Researcher: This site on ribonuclease HI from Hyphomicrobiales asks a binder to cover helices mixing greasy and charged side chains, plus a neighbouring strand edge.

The target is: MRIVVHTDGSCLHNPGPGGWGAIVCFWDGDTLIERVELSDADLATTNNKMELSAAIVALQHIRGLPHFHPSTPITIISDSQYVVNGATTWLPNWVRNGWRSSDKKPVKNQDLWKAFEFAAAGLSLAFEWVKGHSGNPDNEAADALARATVERLLARA

The starting minibinder is: EKLPKYMSIYGVNGKPYLLIVFFDEDVYFIAYREGEFYVFSSVDPRRVYLKNEEELKERLRELGLSEEAVEKIWEKVKRAFFEN

Modelled complex:
């Protein structure tokens, strides 16, 4: 078994109202066994916060599943260079240097990145970057979910 | 002695699902799913399933949180997951 997560986040005006979507797919070989849709929205956020939140919540959802084993391969597919570079390159360096950016100032969104670090701990986790708006069906589905969730939040506000 | 620095609510399909509680050095995840709580923290990464308010509060005390911190977290949980 392997798990593939398609994430996307968006934010109107940035900062402003935004949302995220995550599609969690469970595969046995080439057979899709299960597909779960996760999403939320926030009236006051940023695009980067939504992209990172999608990954955090998806991982927490997966960790909470009754039959989940940490050795199960998880791949997060994202069009966010912020999330992909942050998780694969910047986070190891931030842990090593005490959470300082290259100019020695505190890392932006540090609390969310610490939440991500903890959510990802002990997992078999990989990231794949995809170009946004390239017609990737699963990335488009995550984007549509995020936008629909923001629209529903705004309709109730 | 310690109080939450801040707390963030995350939902799934428009329903509140996850509360993340930030302290200076620690983070706590409190999920509410299918009528049960699930707690996960940087202090003790074991996943603990909890049936109600009392079990949740007791778990938070076991993790070293003061009564004041526990009550602040519970008020946020109540507003987020039960009061909308």
């Amino acid at each position: 078994m392997r798990i593939v997560v398609h994430t996307d986040g968006s934010c109107l005006h940035n900062p402003g109202p935004g949302g995220w979507g995550a599609i969690v797919c469970f595969w046995d070989g080439d057979t899709l066994i299960e597909r779960v849709e996760l999403s939320d929205a926030d009236l006051a956020t940023t695009n980067n916060k939504m992209e990172l939140s999608a990954a955090i919540v998806a991982l927490q959802h997966i960790r909470g599943l009754p039959h989940f084993h940490p050795s199960t391969p998880i791949t997060i597919i994202s069009d966010s260079q912020y999330v992909v570079n942050g998780a694969t390159t910047w986070l190891p360096n931030w842990v090593r240097n005490g959470w300082r950016s290259s100019d020695k100032k505190p890392v932006k969104n540090q609390d969310l990145w610490k939440a991500f670090e903890f959510a990802a701990a002990g997992l078999s986790l990989a990231f794949e970057w995809v170009k946004g708006h390239s017609g990737n069906p699963d990335n488009e589905a995550a984007d549509a979910l995020a936008r629909a969730t923001v629209e529903r939040l705004l309709a109730r506000a | 002695e310690k109080l939450p620095k801040y707390m963030s609510i995350y939902g799934v399909n428009g329903k509140p699902y996850l509360l993340i509680v930030f302290f200076d050095e620690d983070v706590y995840f409190i999920a509410y799913r299918e009528g049960e709580f699930y707690v996960f923290s940087s202090v003790d990464p074991r996943r603990v399933y909890l049936k109600n308010e009392e079990e949740l509060k007791e778990r938070l005390r076991e993790l070293g949180l003061s009564e004041e911190a526990v009550e602040k977290i519970w008020e946020k949980v109540k507003r987020a997951f039960f009061e909308n």

Modeller: Every gain, loss or tie I describe is computed rather than measured, as are the structures.

Researcher: Binder Phe22 rests on target Asp111 and Ala115, while Ser41 grazes target Phe118. Could F22L with S41N cost some grip?

Modeller: Yes, the predicted grip loosens, so the start remains our working design. No reliable pose emerges to show which swap is responsible.

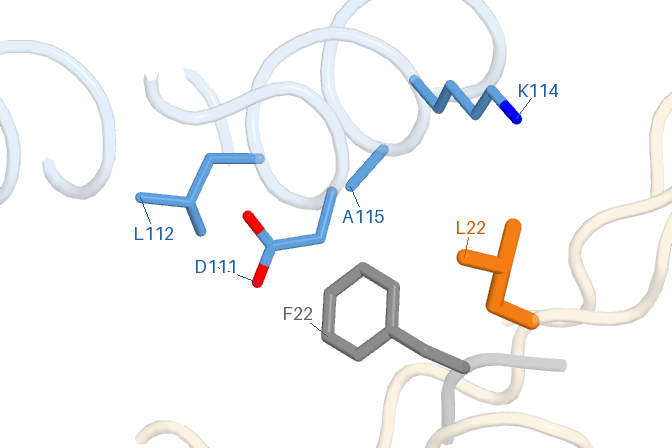
F22L beside target Asp111 and Ala115, with the old side chain gray, the new orange and target residues blue. Throughout, dashed lines are the polar contacts of just the one model drawn; the text goes by what most predictions agree on, which may be fewer bonds.

Researcher: Binder Phe40 touches target Gln60, Arg63 and Phe118; loop residue Ser42 also meets that ring. With F40R and S42T, is the binder less sticky?

Modeller: No, it is predicted to be stickier, and both swaps carry forward. Both new residues contact target Phe118. Arg40 also lies against target Arg63 despite their like charges, so the contacts hardly explain the gain.

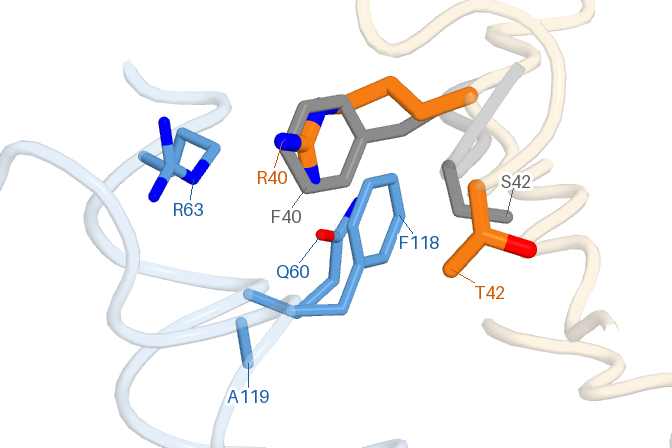
F40R and S42T near target Arg63 and Phe118.

Researcher: Binder Tyr17 touches target Gln60, and Phe22 covers target Asp111 and Ala115. Is Y17I with F22K favourable?

Modeller: No, it is predicted to be very unfavourable, with no dependable pose. Losing two aromatic faces from one strand may be costly.

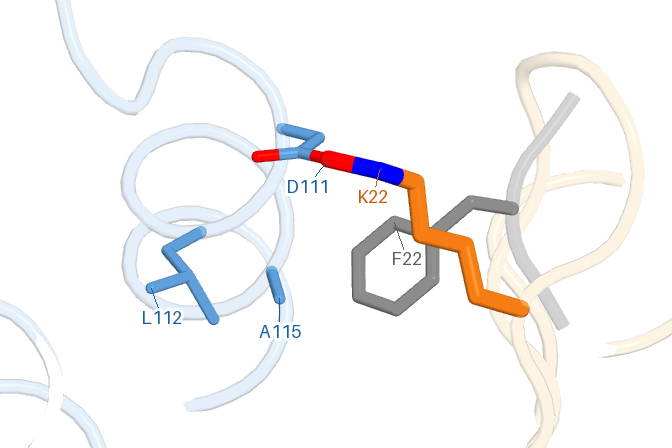
F22K near target Asp111 and Ala115.

Researcher: Binder Asn13 hydrogen-bonds to target Glu37's backbone; Arg40 meets target Arg63 and Phe118. Could N13Q with R40M weaken the grip?

Modeller: Yes, the modelled grip loosens sharply. Without a credible pose, the cause is unclear.

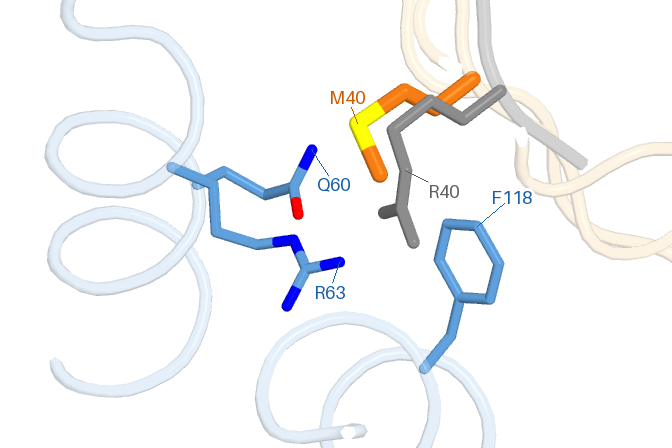
R40M near target Arg63 and Phe118.

Researcher: Binder Tyr6 hydrogen-bonds to target Asp111, and Leu18 touches target Gln60. Do Y6I and L18F reduce stickiness?

Modeller: Yes, predicted stickiness falls. Binder Phe18 adds target Val57, and binder Glu25 forms a salt bridge with target Lys114. These apparently cannot offset Ile6 losing contact and the backbone bond from binder Gly11 to target Asp40 breaking.

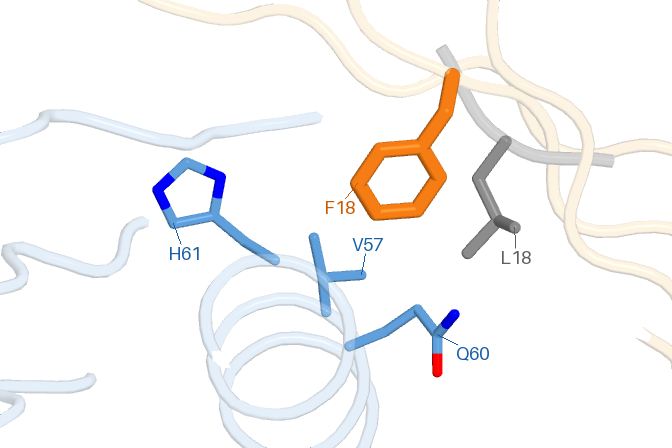
L18F near target Val57 and Gln60.

Researcher: Is R40Y alone favourable, replacing the binder arginine that lies against target Arg63 and Phe118?

Modeller: No, the prediction is strongly unfavourable, with no settled pose. Arginine's flexibility or polar tip may suit this spot, though the starting phenylalanine shows that a ring can fit.

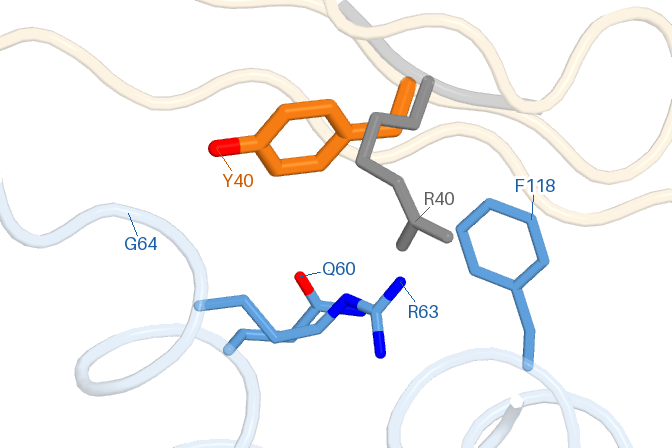
R40Y near target Arg63 and Phe118.

Researcher: Binder Arg33 hydrogen-bonds to target Gly64's backbone. Could R33G, with R40L at that same Arg63 and Phe118 contact, cost grip?

Modeller: Yes, much of the predicted grip goes, and placement becomes uncertain. This fits a preference for binder Arg40, but glycine could also destabilise its strand.

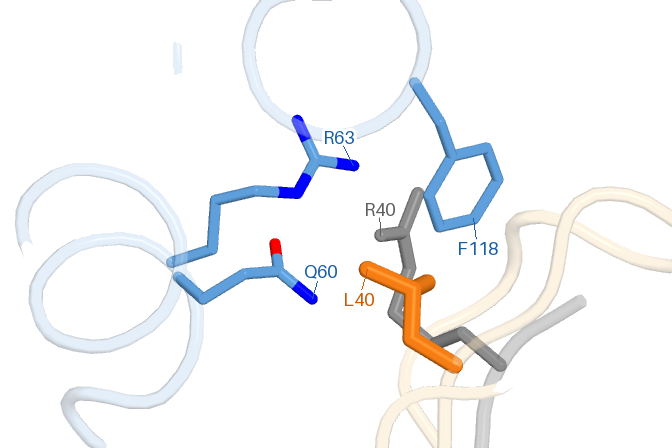
R40L near target Arg63 and Phe118.

Researcher: Val27, on the binder's third strand, touches target Phe118. Does V27L make it less sticky?

Modeller: No, it is predicted to be far stickier, and V27L joins the working design. Leucine keeps target Phe118 and adds Lys114 and Ala115, so its extra carbon probably fills a gap against the helix.

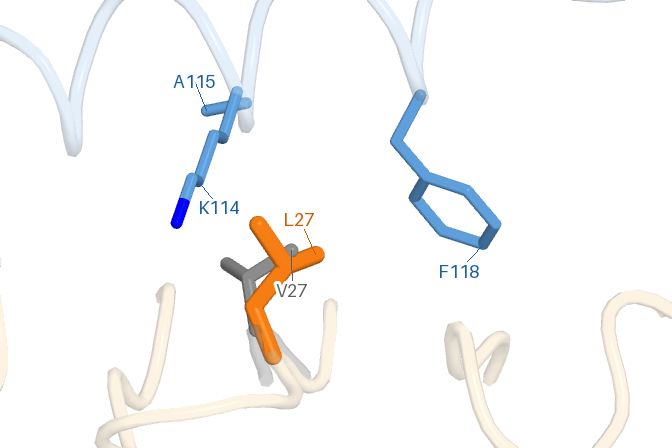
V27L near target Lys114, Ala115 and Phe118.

Researcher: Binder Asn13 bonds to target Glu37's backbone, and Tyr38 rests on target Gly64. Is N13D with Y38F favourable?

Modeller: No, it is computed to be highly unfavourable. Asp13 has no lasting contact, Phe38 only brushes target Gly64, and the binder's first strand changes partners. Aspartate's side chain cannot donate a hydrogen bond as asparagine's does, which may contribute.

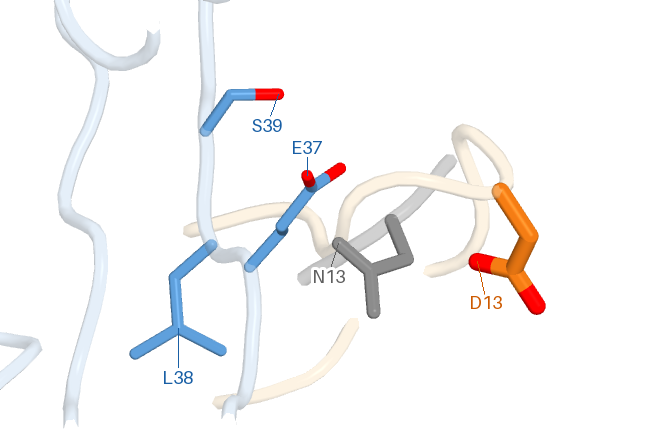
N13D near target Glu37, Leu38 and Ser39.

Researcher: Binder Tyr10 sits on target Ser53 and Val57. Could Y10F loosen the grip?

Modeller: No, the predicted grip stays about the same, and the working design keeps tyrosine. Phenylalanine retains both contacts and adds target Leu112, suggesting the ring matters more than the hydroxyl here.

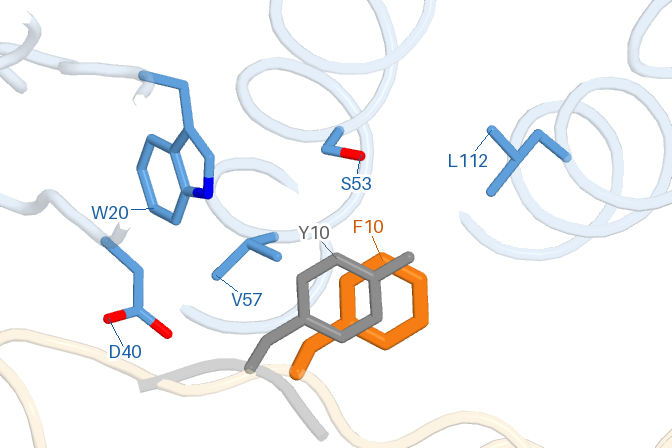
Y10F near target Ser53, Val57 and Leu112.

Researcher: Binder Phe29 spans target Ile56, Gln60, Ala115, Phe118 and Ala119. Is the F29H design less sticky?

Modeller: Yes, far less, by prediction. Histidine hydrogen-bonds to target Gln60 but loses the other partners. A smaller, polar ring seems poorly suited to this mostly greasy patch.

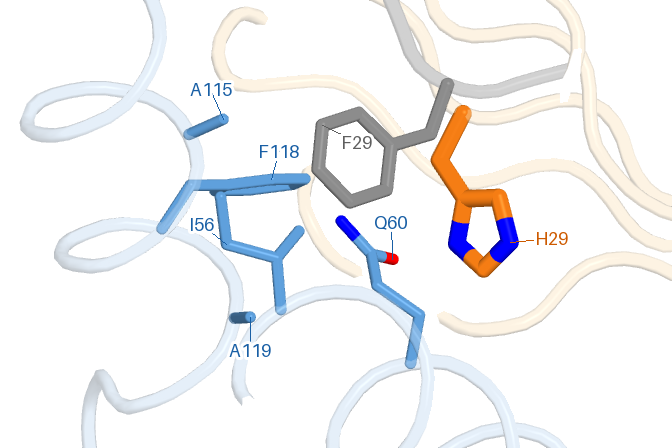
F29H near target Gln60, Ala115 and Phe118.

Researcher: Binder Tyr6 bonds to target Asp111, and Tyr10 covers target Ser53 and Val57. Is Y6I with Y10E favourable?

Modeller: No, predicted binding suffers heavily. Ile6 disengages, and Glu10 makes only a backbone bond to target Asp40. Binder Val12 and Asn13 lose their hold on the target strand. Putting charge where a ring lay probably contributes.

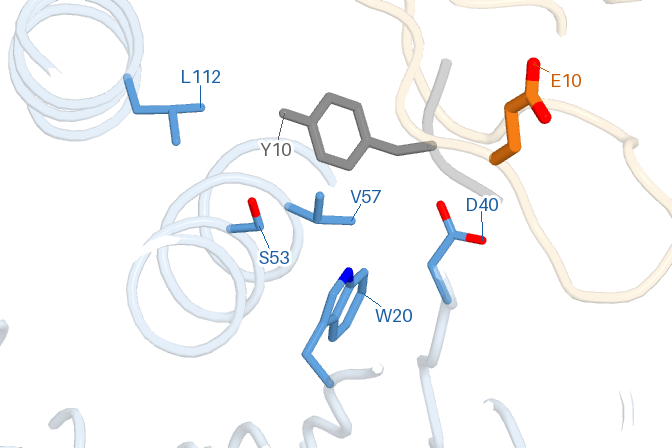
Y10E near target Asp40, Ser53 and Val57.

Researcher: Binder Leu27 meets target Lys114, Ala115 and Phe118. Could L27F cost grip?

Modeller: Yes, the modelled grip loosens greatly. Phenylalanine keeps only target Lys114, and binder Phe29 loses target Ile56 and Ala119. Valine appears too short here and phenylalanine too bulky.

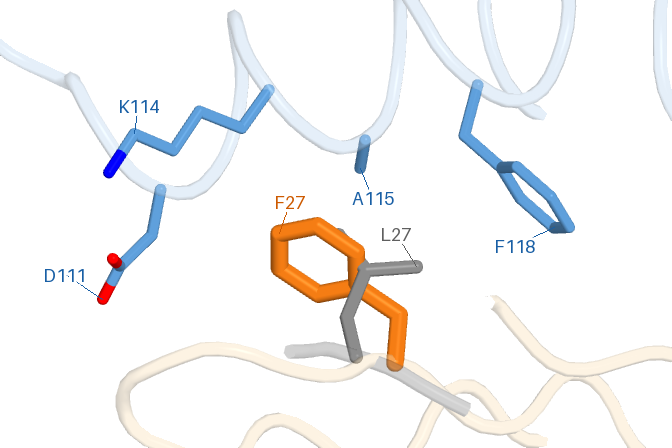
L27F near target Lys114, Ala115 and Phe118.

Researcher: Binder Pro16 has no consistent contact, while loop residue Arg47 bonds to target Arg63's backbone. Do P16W and R47M reduce stickiness?

Modeller: No, predicted stickiness rises, and both are kept. Trp16 covers target Val57, Gln60 and His61, Met47 leans on target Arg63, and binder Tyr10 gains a hydrogen bond to target Ser53. Added surface and reduced charge repulsion could each help.

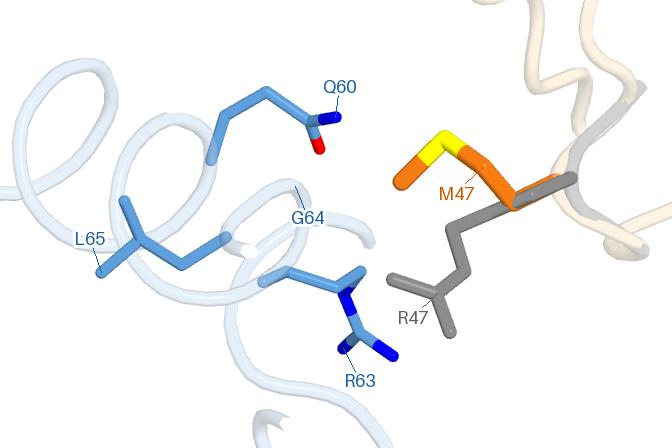
R47M near target Arg63 and Gly64.

Researcher: With binder Met47 lying against target Arg63, is M47L favourable?

Modeller: It is predicted to be about neutral, so methionine stays. Leucine merely skims target Gln60, Arg63 and Gly64, suggesting that close packing here matters little.

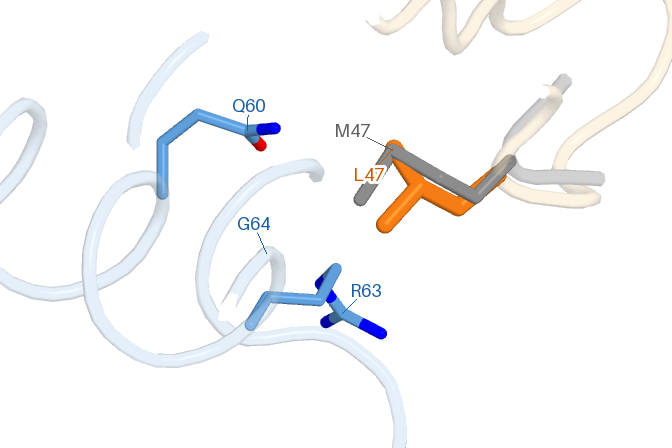
M47L near target Gln60, Arg63 and Gly64.

Researcher: Met7, on the binder's first strand, has no stable target partner. Could M7L cost grip?

Modeller: No, the predicted grip tightens, and the swap is kept. Leu7 reaches target Asp111 and Leu112, and binder Asn13 pairs with target Ser39's backbone, though binder Phe22 and Leu27 lose target Ala115. The branched side chain may seat the strand better.

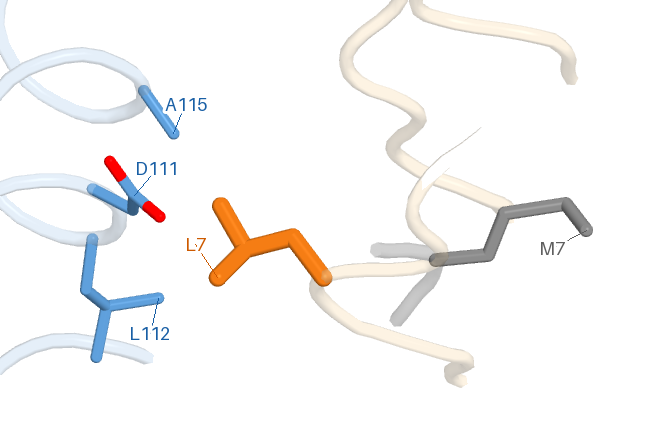
M7L near target Asp111 and Leu112, with the old binder laid onto the new pose.

Researcher: Binder Tyr10 now touches target Trp20, Ser53 and Val57, and Phe29 covers target Gln60, Ala115, Phe118 and Ala119. Do Y10I and F29M leave it less sticky?

Modeller: Yes, predicted stickiness drops steeply. Ile10 touches target Trp20, Asp40 and Val57 but loses Ser53, while Met29 keeps only target Gln60. Greasiness alone apparently cannot replace this pair of rings.

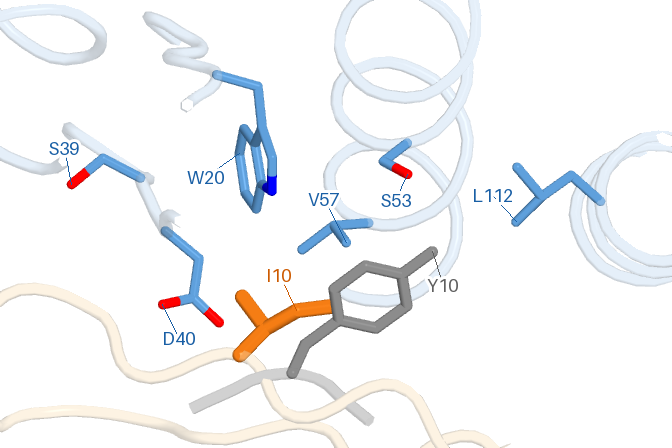
Y10I near target Trp20, Ser53 and Val57.

Researcher: Which design comes out best overall?

Modeller: The one carrying F40R, S42T, V27L, P16W, R47M and M7L. It has a confidently modelled interface and is predicted to bind far better than the start.

Its sequence is: EKLPKYLSIYGVNGKWYLLIVFFDEDLYFIAYREGEFYVRSTVDPRMVYLKNEEELKERLRELGLSEEAVEKIWEKVKRAFFEN

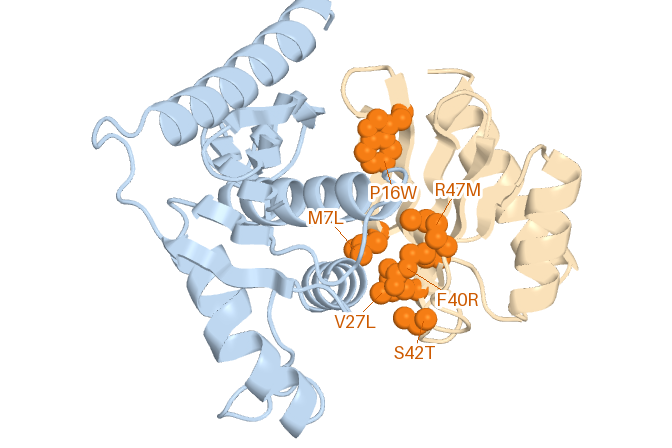
The whole final complex, with the target pale blue, the binder pale orange and side chains that differ from the start as orange spheres.

Researcher: What does this target want from a binder?

Modeller: The predictions favour a sheet presenting well-fitted hydrophobic side chains to the target's helices. On the binder, that means phenylalanine at 29 over target Ala115, Phe118 and Ala119, leucine at 27 beside it, and leucine at 7 against target Leu112. Position 10 suits tyrosine or phenylalanine over target Ser53 and Val57.

Around that core, they favour binder Gly11 and Asn13 hydrogen-bonding to the target strand, binder Phe22 over target Asp111, and binder Arg40 beside target Phe118. Tryptophan at binder position 16 and an uncharged residue at 47 help as a pair, and Thr42 likewise has no separate evidence.

They disfavour polar replacements for the binder's core rings, an oversized residue at 27, and giving up broad packing for one hydrogen bond. They also caution against replacing binder Arg40 merely because a like charge sits nearby.